Design review of a nanobody against a clostridial nuclease

A tyrosine on a beta strand is the only aromatic residue in the site considered here, on a nuclease from Clostridia. The rest of the site is a mixture of aliphatic, polar and charged side chains, contributed by strands, helices and loops.

The target sequence is: MKDIPLESNIQKDILKYLKSRNDCWFFKAHSGSSYSSKGTPDIIGHYRGLFVGFEVKRPKVGVLSDLQANTIRKINTTGGRAYIVTSVEEVKEILENVG

The binder is a nanobody (VHH) of 122 residues, and its starting sequence is: QVQLVESGGGLVQAGASLRLSCAASGSIDSGLIYRMGWYRQAPGKQRELVAAIKGSTGSTNYADSVKGRFTISRDRAKNMVYLQMNSLKPEDTAVYYCNFFIWSTSGLQESWGQGTQVTVSS

Folding the sequences together gives this model.
């Protein structure tokens, strides 16, 4: 049976891919309830000037908190884009489709 | 709890077109939808995937038997998914079901519609 990757490994792969591009800038949002909004996507930045957040979940076993869901909704309704992703392949597909 | 309702089925002649719609009831944020899809089941056969679209990426996947004839699309604002079926053949006769996967506090939750009949006469 194939092992399901850890979320942190998925995040590292996504960041490596994003850093390889020349049309975006992203960083891993550090958690800490005192210093950051709760529910902030794991990886945030811009793609060609558009604010983008990626919430990373392990495939099959990931769950989404109410705070994460509310933050995703808020980003999406105010001009940004927030996505739930389970792999670097999904990030690649997203960037191909964002105008 | 999300309920799905299909519409747009009917009886048509070979070569005709139909457009199926699937509406999600209840309050869901479109950003939480992982996948929407259409399946079909002909009498005496197993239910098979026809087309799917990923919620976050918009990438599509089609059964080989419908490639080039069917197009899946979505309206993110209305949480609707559509199946445009062109060049229909008698072999497309089936009950068509829509299916959503949605992220929740319990993981990915799967929902199915009750189905809409498509009958293609020769």
């Amino acid at each position: 049976m194939k092992d399901i990757p850890l979320e942190s490994n998925i995040q590292k792969d996504i960041l490596k891919y994003l850093k390889s591009r020349n049309d975006c800038w992203f960083f891993k949002a550090h958690s800490g309830s005192s210093y950051s909004s709760k529910g902030t996507p794991d990886i945030i930045g811009h793609y060609r000037g558009l604010f983008v957040g990626f919430e990373v979940k392990r495939p099959k076993v990931g769950v989404l908190s109410d705070l994460q869901a509310n933050t995703i909704r808020k980003i999406n309704t105010t001009g940004g884009r927030a996505y739930i992703v389970t792999s670097v392949e999904e990030v690649k597909e997203i960037l191909e489709n964002v105008g | 709890q999300v309920q799905l309702v299909e519409s747009g089925g009917g009886l048509v002649q070979a070569g005709a077109s139909l457009r199926l719609s699937c509406a999600a009831s209840g309050s869901i944020d479109s950003g939480l939808i992982y996948r929407m899809g259409w399946y079909r089941q002909a009498p005496g056969k197993q239910r098979e995937l026809v087309a799917a679209i990923k919620g976050s990426t918009g990438s599509t996947n089609y059964a080989d038997s419908v490639k080039g004839r069917f197009t899946i699309s979505r309206d993110r604002a209305k949480n609707m998914v559509y199946l445009q079926m062109n060049s229909l053949k008698p072999e497309d006769t089936a009950v068509y079901y829509c299916n959503f996967f949605i992220w929740s506090t319990s993981g990915l939750q799967e929902s199915w519609g009750q189905g809409t009949q498509v009958t293609v006469s020769s």

Residues are numbered sequentially along each chain, not by an antibody scheme, and the target's tyrosine is Y83. All structures and binding outcomes here are computer predictions, and none has been measured. Each variant makes one change to the best design so far, called the incumbent, and is judged against it. The first incumbent is the starting design, which cannot be placed on the target with confidence.

G107H, in the binder's CDR3, gives a worse predicted binder. The change puts an imidazole ring where there was no side chain and restricts the backbone conformations available to the loop. Either effect could matter, but neither design has a reliable position on the target, so there are no contacts to explain the result. G107 stays.

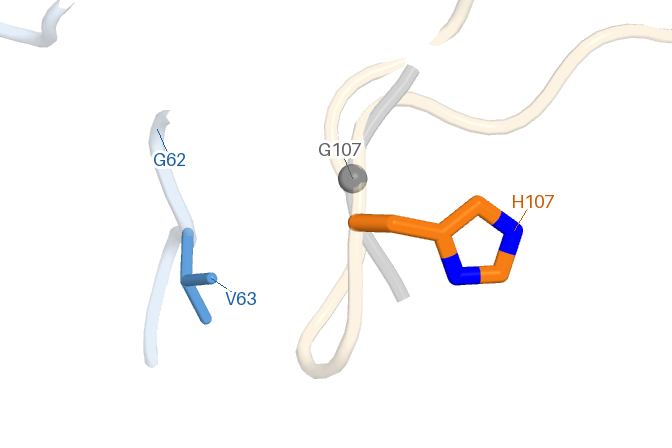
The binder's G107H change near target G62 and V63, with the old residue in gray, the new side chain in orange and the target's residues in blue. Throughout, dashed lines are the polar contacts of just the one model drawn; the text follows the consensus of the predictions, so the two can differ.

Predicted affinity following S56D, in CDR2, decreases relative to the incumbent. A small, neutral hydroxyl gives way to a carboxylate, which is costly to take out of water unless it finds a suitable partner. Whether that is the problem here is unknown, since the binding geometry is uncertain both before and after. The change is dropped.

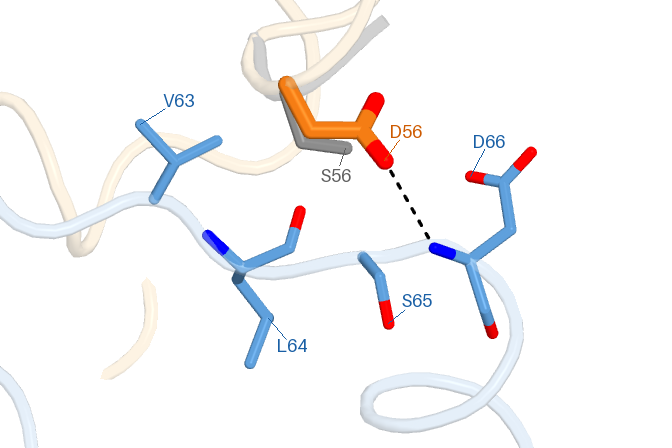
The binder's S56D change with target V63, L64, S65 and D66, the old binder being laid onto the new pose.

Taken on its own, G107Y appears to disfavor binding in the prediction. This variant also lacks a dependable placement. Tyrosine and histidine both do worse than glycine at this CDR3 position, which suggests that the loop needs either the small size or the flexibility of glycine. The starting design remains the incumbent.

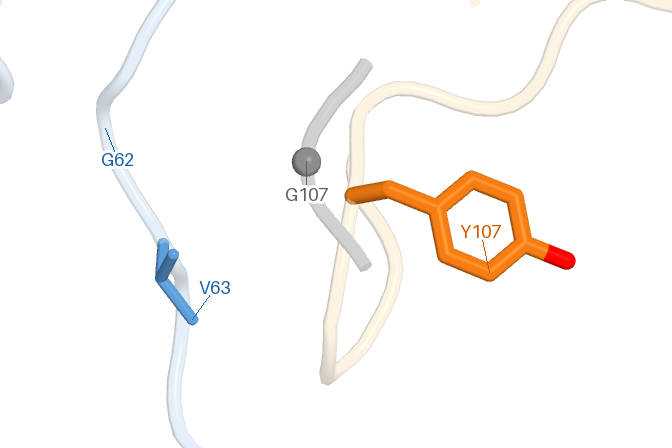
The binder's G107Y change, drawn with target G62 and V63.

K54R, in CDR2, yields a binder that is computed to be worse. Arginine keeps the positive charge but carries it on a broad, flat guanidinium group in place of a compact amine. Charge alone therefore seems not to describe what this position needs, although no trustworthy contacts are available to say more. K54 is retained.

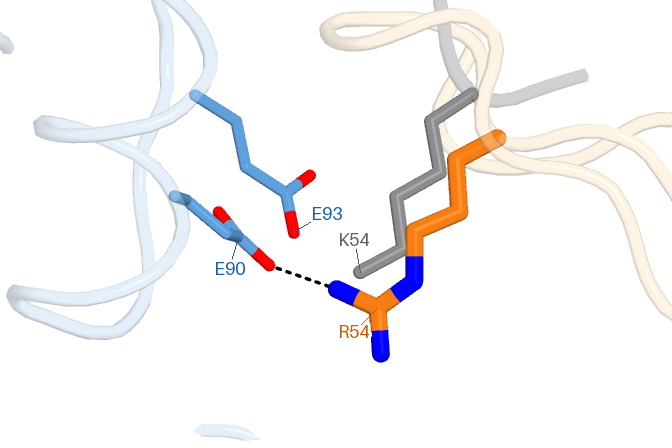
The binder's K54R change, drawn with target E90 and E93.

With K54Y, modelled affinity falls below that of the incumbent. Here the charge is removed and a flexible chain becomes a rigid aromatic group. The complex is again too uncertain to interpret, so the finding is simply that lysine is preferred to both arginine and tyrosine in the starting design. The lysine stays.

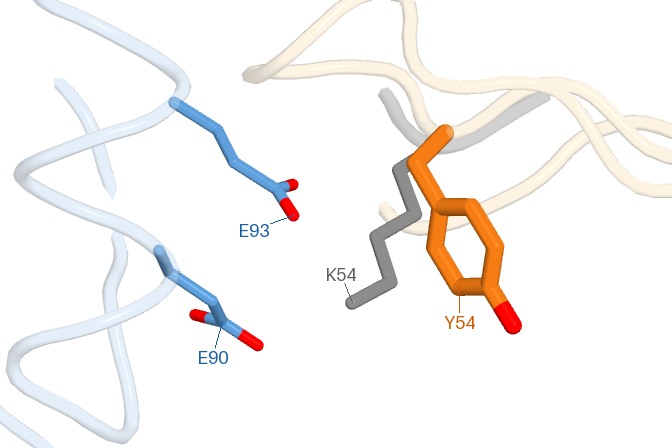
The binder's K54Y change, drawn with target E90 and E93.

By itself, T105L in CDR3 appears neutral for predicted binding. Leucine removes the hydroxyl of threonine and offers more hydrophobic surface, yet the binder still has no well-defined place on the target. A tie under these conditions says little about what the position might do in a settled interface, and the incumbent keeps T105.

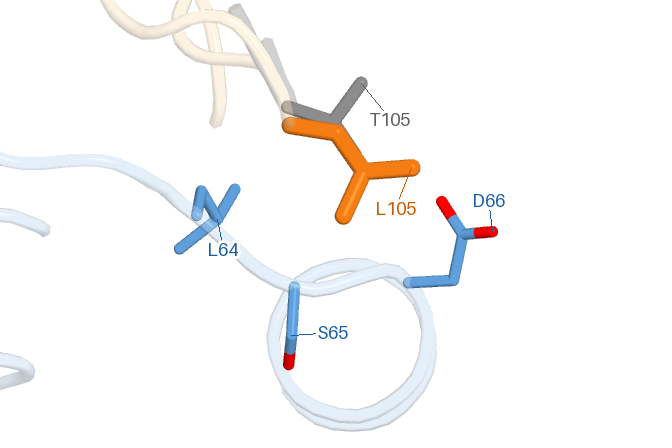
The binder's T105L change alongside target L64, S65 and D66.

W103K, also in CDR3, makes a worse binder by prediction. A large indole, well suited to covering nonpolar surface, is exchanged for a slender, charged chain. Lost packing is a plausible reason, but it rests on general chemistry alone because neither design docks convincingly. W103 is kept.

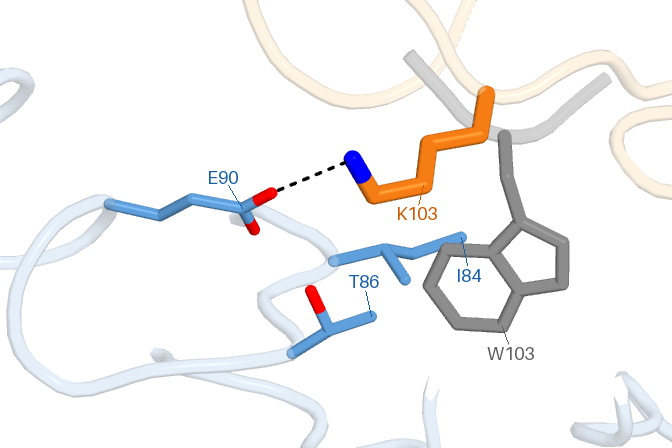
The binder's W103K change with target I84, T86 and E90, the old binder being laid onto the new pose.

Following G31Y, in CDR1, predicted affinity for the target increases. The glycine design has no reliable placement, whereas this variant does, and its Y31 rests against N76 on a target helix. A reasonable inference is that the ring gives CDR1 a broad surface to lay on the helix, helping to define the orientation of the whole nanobody. Replacing glycine may also stiffen the loop. The variant becomes the incumbent, and Y31 is carried forward.

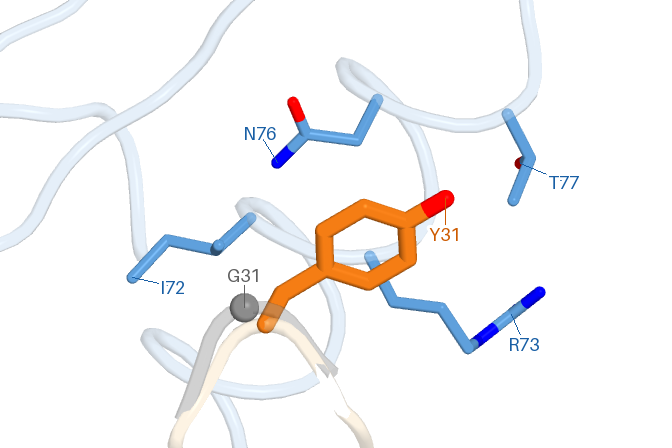
The binder's G31Y change beside target I72, R73, N76 and T77.

In isolation, Y31S appears to weaken computed binding. The binder's serine still reaches target N76, now through a hydrogen bond in place of the tyrosine's packing. That the exchange is unfavorable suggests that covering this part of the helix is worth more than a small polar contact, which has to compete with water. Y31 stays.

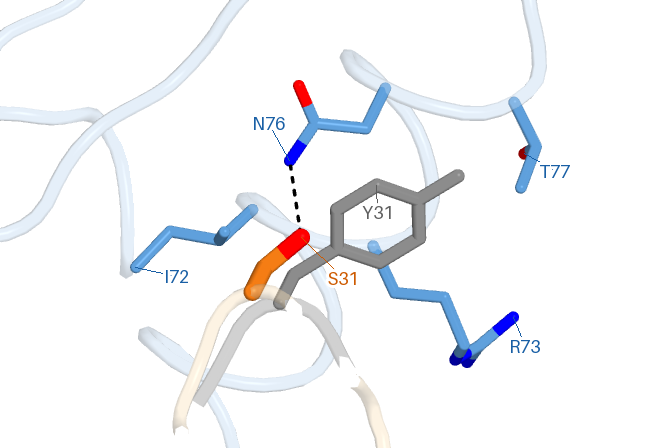
The binder's Y31S change beside target I72, R73, N76 and T77.

T105N, in CDR3, gives a better predicted binder. The old threonine makes a backbone-to-backbone hydrogen bond with target L64 and lies against target S65. Asparagine preserves the backbone bond and trades the S65 contact for a hydrogen bond to target D66, whose carboxylate is a natural acceptor for an amide. Elsewhere, binder S59 gains a hydrogen bond to target E93, while binder Y34 loses its bond to target E90. The D66 interaction is a likely contributor, and one that a leucine side chain could not supply, though the adjustments beyond CDR3 may matter too. N105 joins the incumbent.

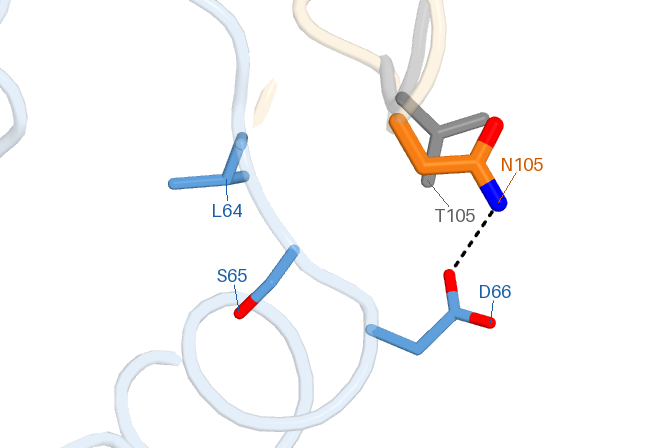
The binder's T105N change alongside target L64, S65 and D66.

After S56N, in CDR2, modelled affinity rises above that of the incumbent. The binder's serine is hydrogen-bonded to the backbone of target I84, on the strand that also carries Y83. Asparagine keeps that bond and adds one to target E90. Its longer side chain has both donor and acceptor groups, which probably lets it serve the strand and the nearby helix together. N56 is carried forward.

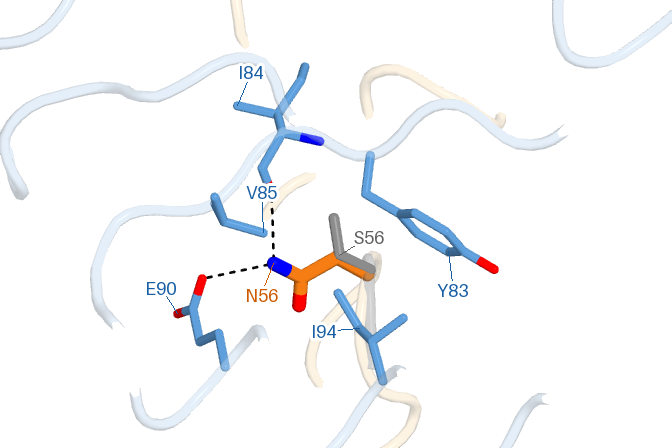
The binder's S56N change among target Y83, I84, V85, E90 and I94.

Taken on its own, Y34K in CDR1 appears to favor binding in the prediction. In the incumbent, Y34 only grazes target E90, having lost its hydrogen bond when N105 came in. Lysine forms a salt bridge with that glutamate, so a marginal contact becomes a pairing of opposite charges.

The neighboring contacts rearrange as well. Binder K54 moves its salt bridge from target E90 to E93, while binder N56 gives up its hydrogen bond to E90 and binder T57 stops packing against it. On the other helix, binder D29 comes to lie against target R73, and binder Y31 gains contact with target T77. The likeliest reading is that E90 and E93 are better served by a lysine apiece, although that benefit cannot be separated from the added CDR1 packing. The K34 variant becomes the incumbent.

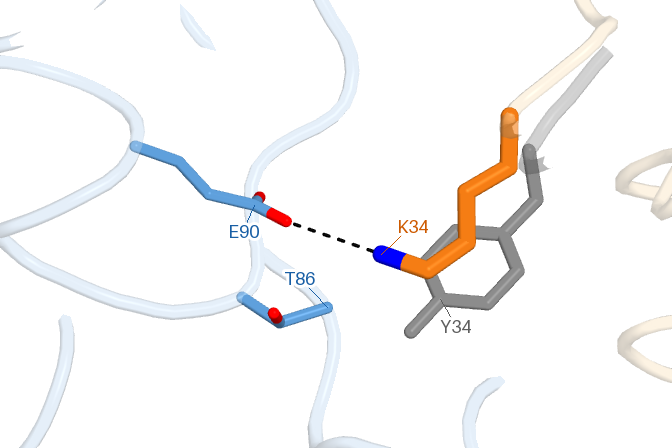
The binder's Y34K change, drawn with target T86 and E90.

N56L produces a far worse predicted binder. The incumbent's asparagine sits against target Y83 and I94 while hydrogen-bonding to the backbone of I84. Leucine is similar in size and keeps the packing, but its side chain cannot make the bond. Binder Y31 also loses its contact with target T77. Although an aromatic ring and an isoleucine make this spot look hydrophobic, the large drop suggests that the strand's backbone needs a polar partner once the binder covers it. N56 stays.

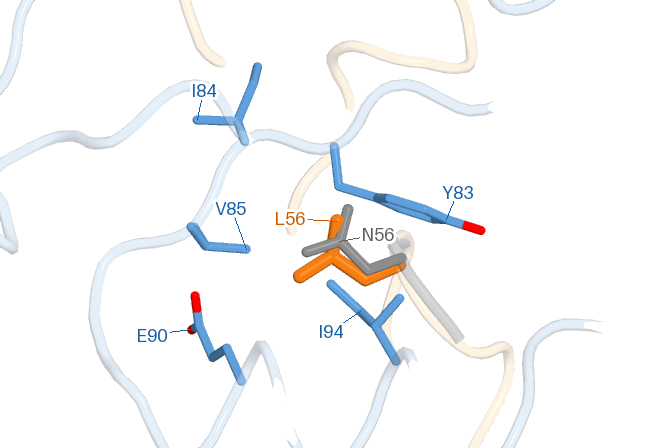
The binder's N56L change among target Y83, I84, V85, E90 and I94.

Expected affinity following Y31F is maintained at about the incumbent's level. Phenylalanine lies against target N76 and T77 as tyrosine does, and it also meets R73 without any evident benefit. Together with the poorer showing of glycine and serine, this points to the ring as the useful part of binder residue 31, with the hydroxyl dispensable. As there is no gain, the incumbent keeps Y31.

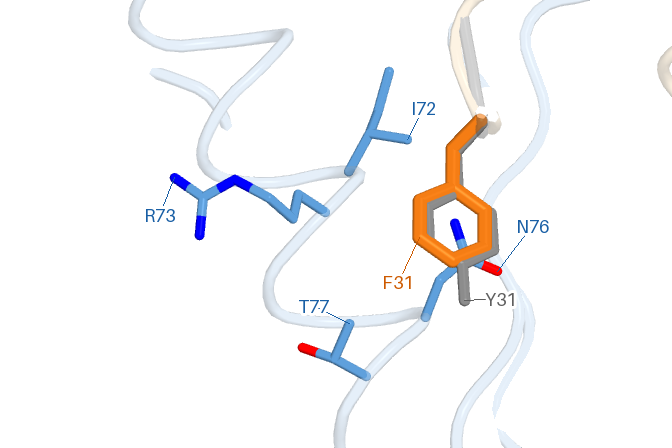
The binder's Y31F change beside target I72, R73, N76 and T77.

Considered alone, S104Y in CDR3 appears to work against predicted binding. The binder's S104 forms a main-chain hydrogen bond with the main chain of target L64, whereas tyrosine loses it and makes only glancing contact with that leucine. Tyrosine has the same backbone groups as serine, so the loss is presumably indirect, with the bulky ring shifting the loop out of alignment. A position that binds through its backbone can still be selective about its side chain. S104 is retained.

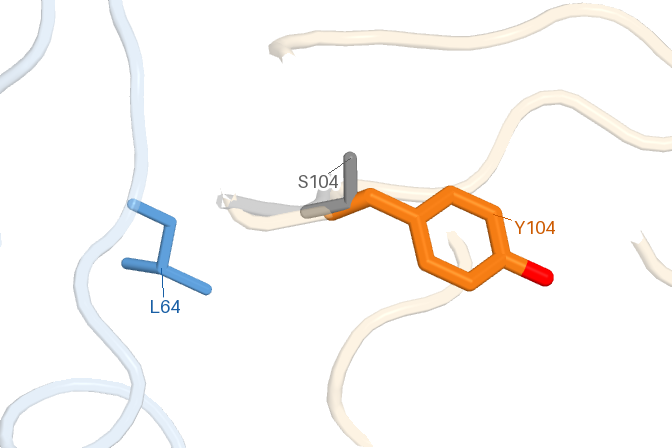
The binder's S104Y change, drawn with target L64.

N56S, a return to the starting residue, gives a worse binder in the computation. Serine still lies against target Y83 and I94, but it lacks the hydrogen bond to the I84 backbone. It does make that bond in the earlier design that carries Y34, so the rearrangement around K34 may have left the strand beyond the reach of the shorter side chain. Asparagine is thus preferred even without its former bond to target E90, and it stays.

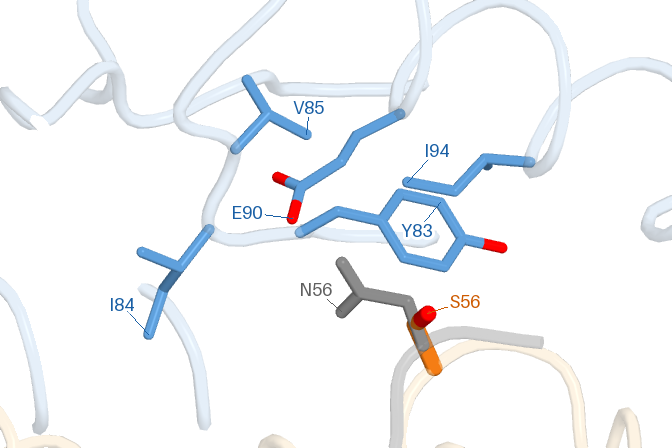
The binder's N56S change among target Y83, I84, V85, E90 and I94.

With G107I, in CDR3, predicted affinity decreases from the incumbent's level. Glycine just brushes target G62 and V63, and isoleucine, for all its added bulk, only brushes G62. The larger effects lie elsewhere. Binder S106 takes up hydrogen bonding to the backbone of target L64 as binder S104 loses it, binder W103 comes away from target T86, and binder L32 comes away from L64. The loop seems to slip into a different register, at a cost in packing that the new bonds do not repay. This agrees with the histidine and tyrosine results in suggesting that glycine supports the shape of CDR3. G107 is kept.

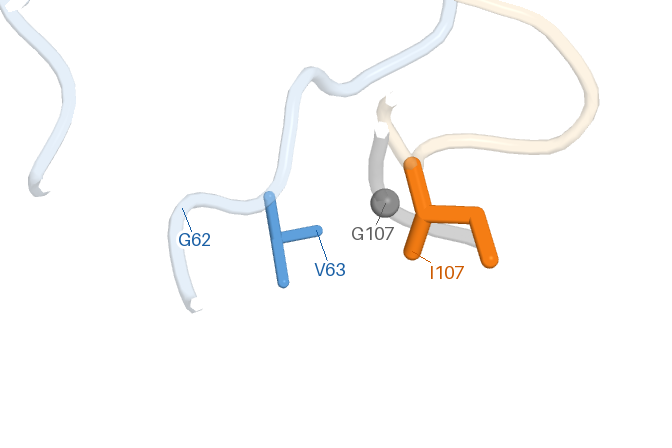
The binder's G107I change near target G62 and V63.

On its own, N56D appears to disfavor modelled binding. Aspartate has nearly the shape of asparagine and keeps the contacts with target Y83 and I94, but the hydrogen bond to the I84 backbone disappears. That would be expected if asparagine donates to a backbone carbonyl, which a charged carboxylate cannot do. A negative charge near target E90 and E93 may add to the cost. Leucine, serine and aspartate all keep the packing, lose the bond and do worse than this incumbent, which makes the bond the most economical explanation. N56 stays.

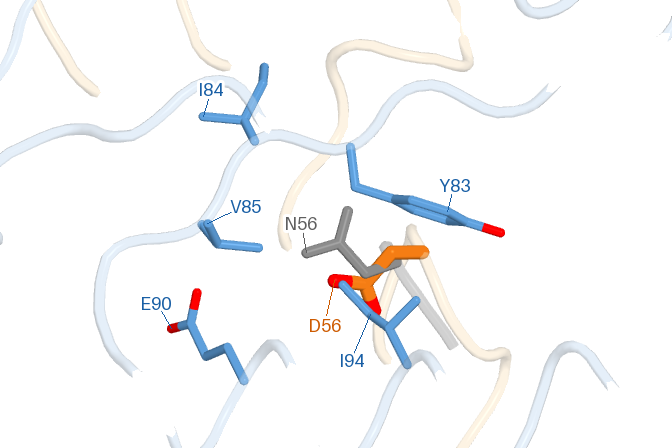
The binder's N56D change among target Y83, I84, V85, E90 and I94.

The best design overall carries G31Y, Y34K, S56N and T105N. It is predicted to bind far better than the starting design, and its interface is modelled with confidence.

Its sequence is: QVQLVESGGGLVQAGASLRLSCAASGSIDSYLIKRMGWYRQAPGKQRELVAAIKGNTGSTNYADSVKGRFTISRDRAKNMVYLQMNSLKPEDTAVYYCNFFIWSNSGLQESWGQGTQVTVSS

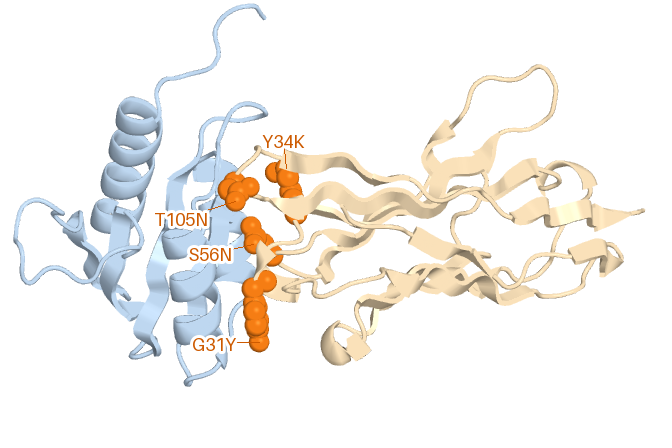
The whole final complex, with the target in pale blue, the binder in pale orange and the side chains that differ from the start as orange spheres.

At the target's strand, the predictions favor a binder side chain that can both pack and hydrogen-bond. Asparagine at position 56 fills that role, fitting against target Y83 and I94 and bonding to the backbone of I84. On the acidic helix alongside, they favor lysines at binder positions 34 and 54, paired with target E90 and E93 respectively. Binder T57 lies against target E93, I94 and N97, and binder S59 bonds to E93, though no variant tests either position.

Along the target's other helix, the predictions favor an aromatic ring at binder position 31 to cover N76 and T77, with tyrosine and phenylalanine about equal. Binder D29 forms a salt bridge with target R73, and binder L32 meets the hydrophobic group of target L64, A69 and I72. Their value is inferred from the modelled structure alone.

In CDR3, the favored arrangement has W103 spread across target K57, G62, L64, I84 and T86, with the backbones of binder residues 104 and 105 bonded to that of L64. It goes with a small serine at 104, an asparagine at 105 that reaches target D66, and glycine at 107.

The predictions argue against bulky residues at binder positions 104 and 107, against shrinking the ring at 31 to serine or glycine, and, on less certain structural grounds, against lysine at 103 and arginine or tyrosine at 54. Above all, they disfavor giving up the hydrogen bond from position 56 to the target's strand, especially for a purely hydrophobic side chain such as leucine.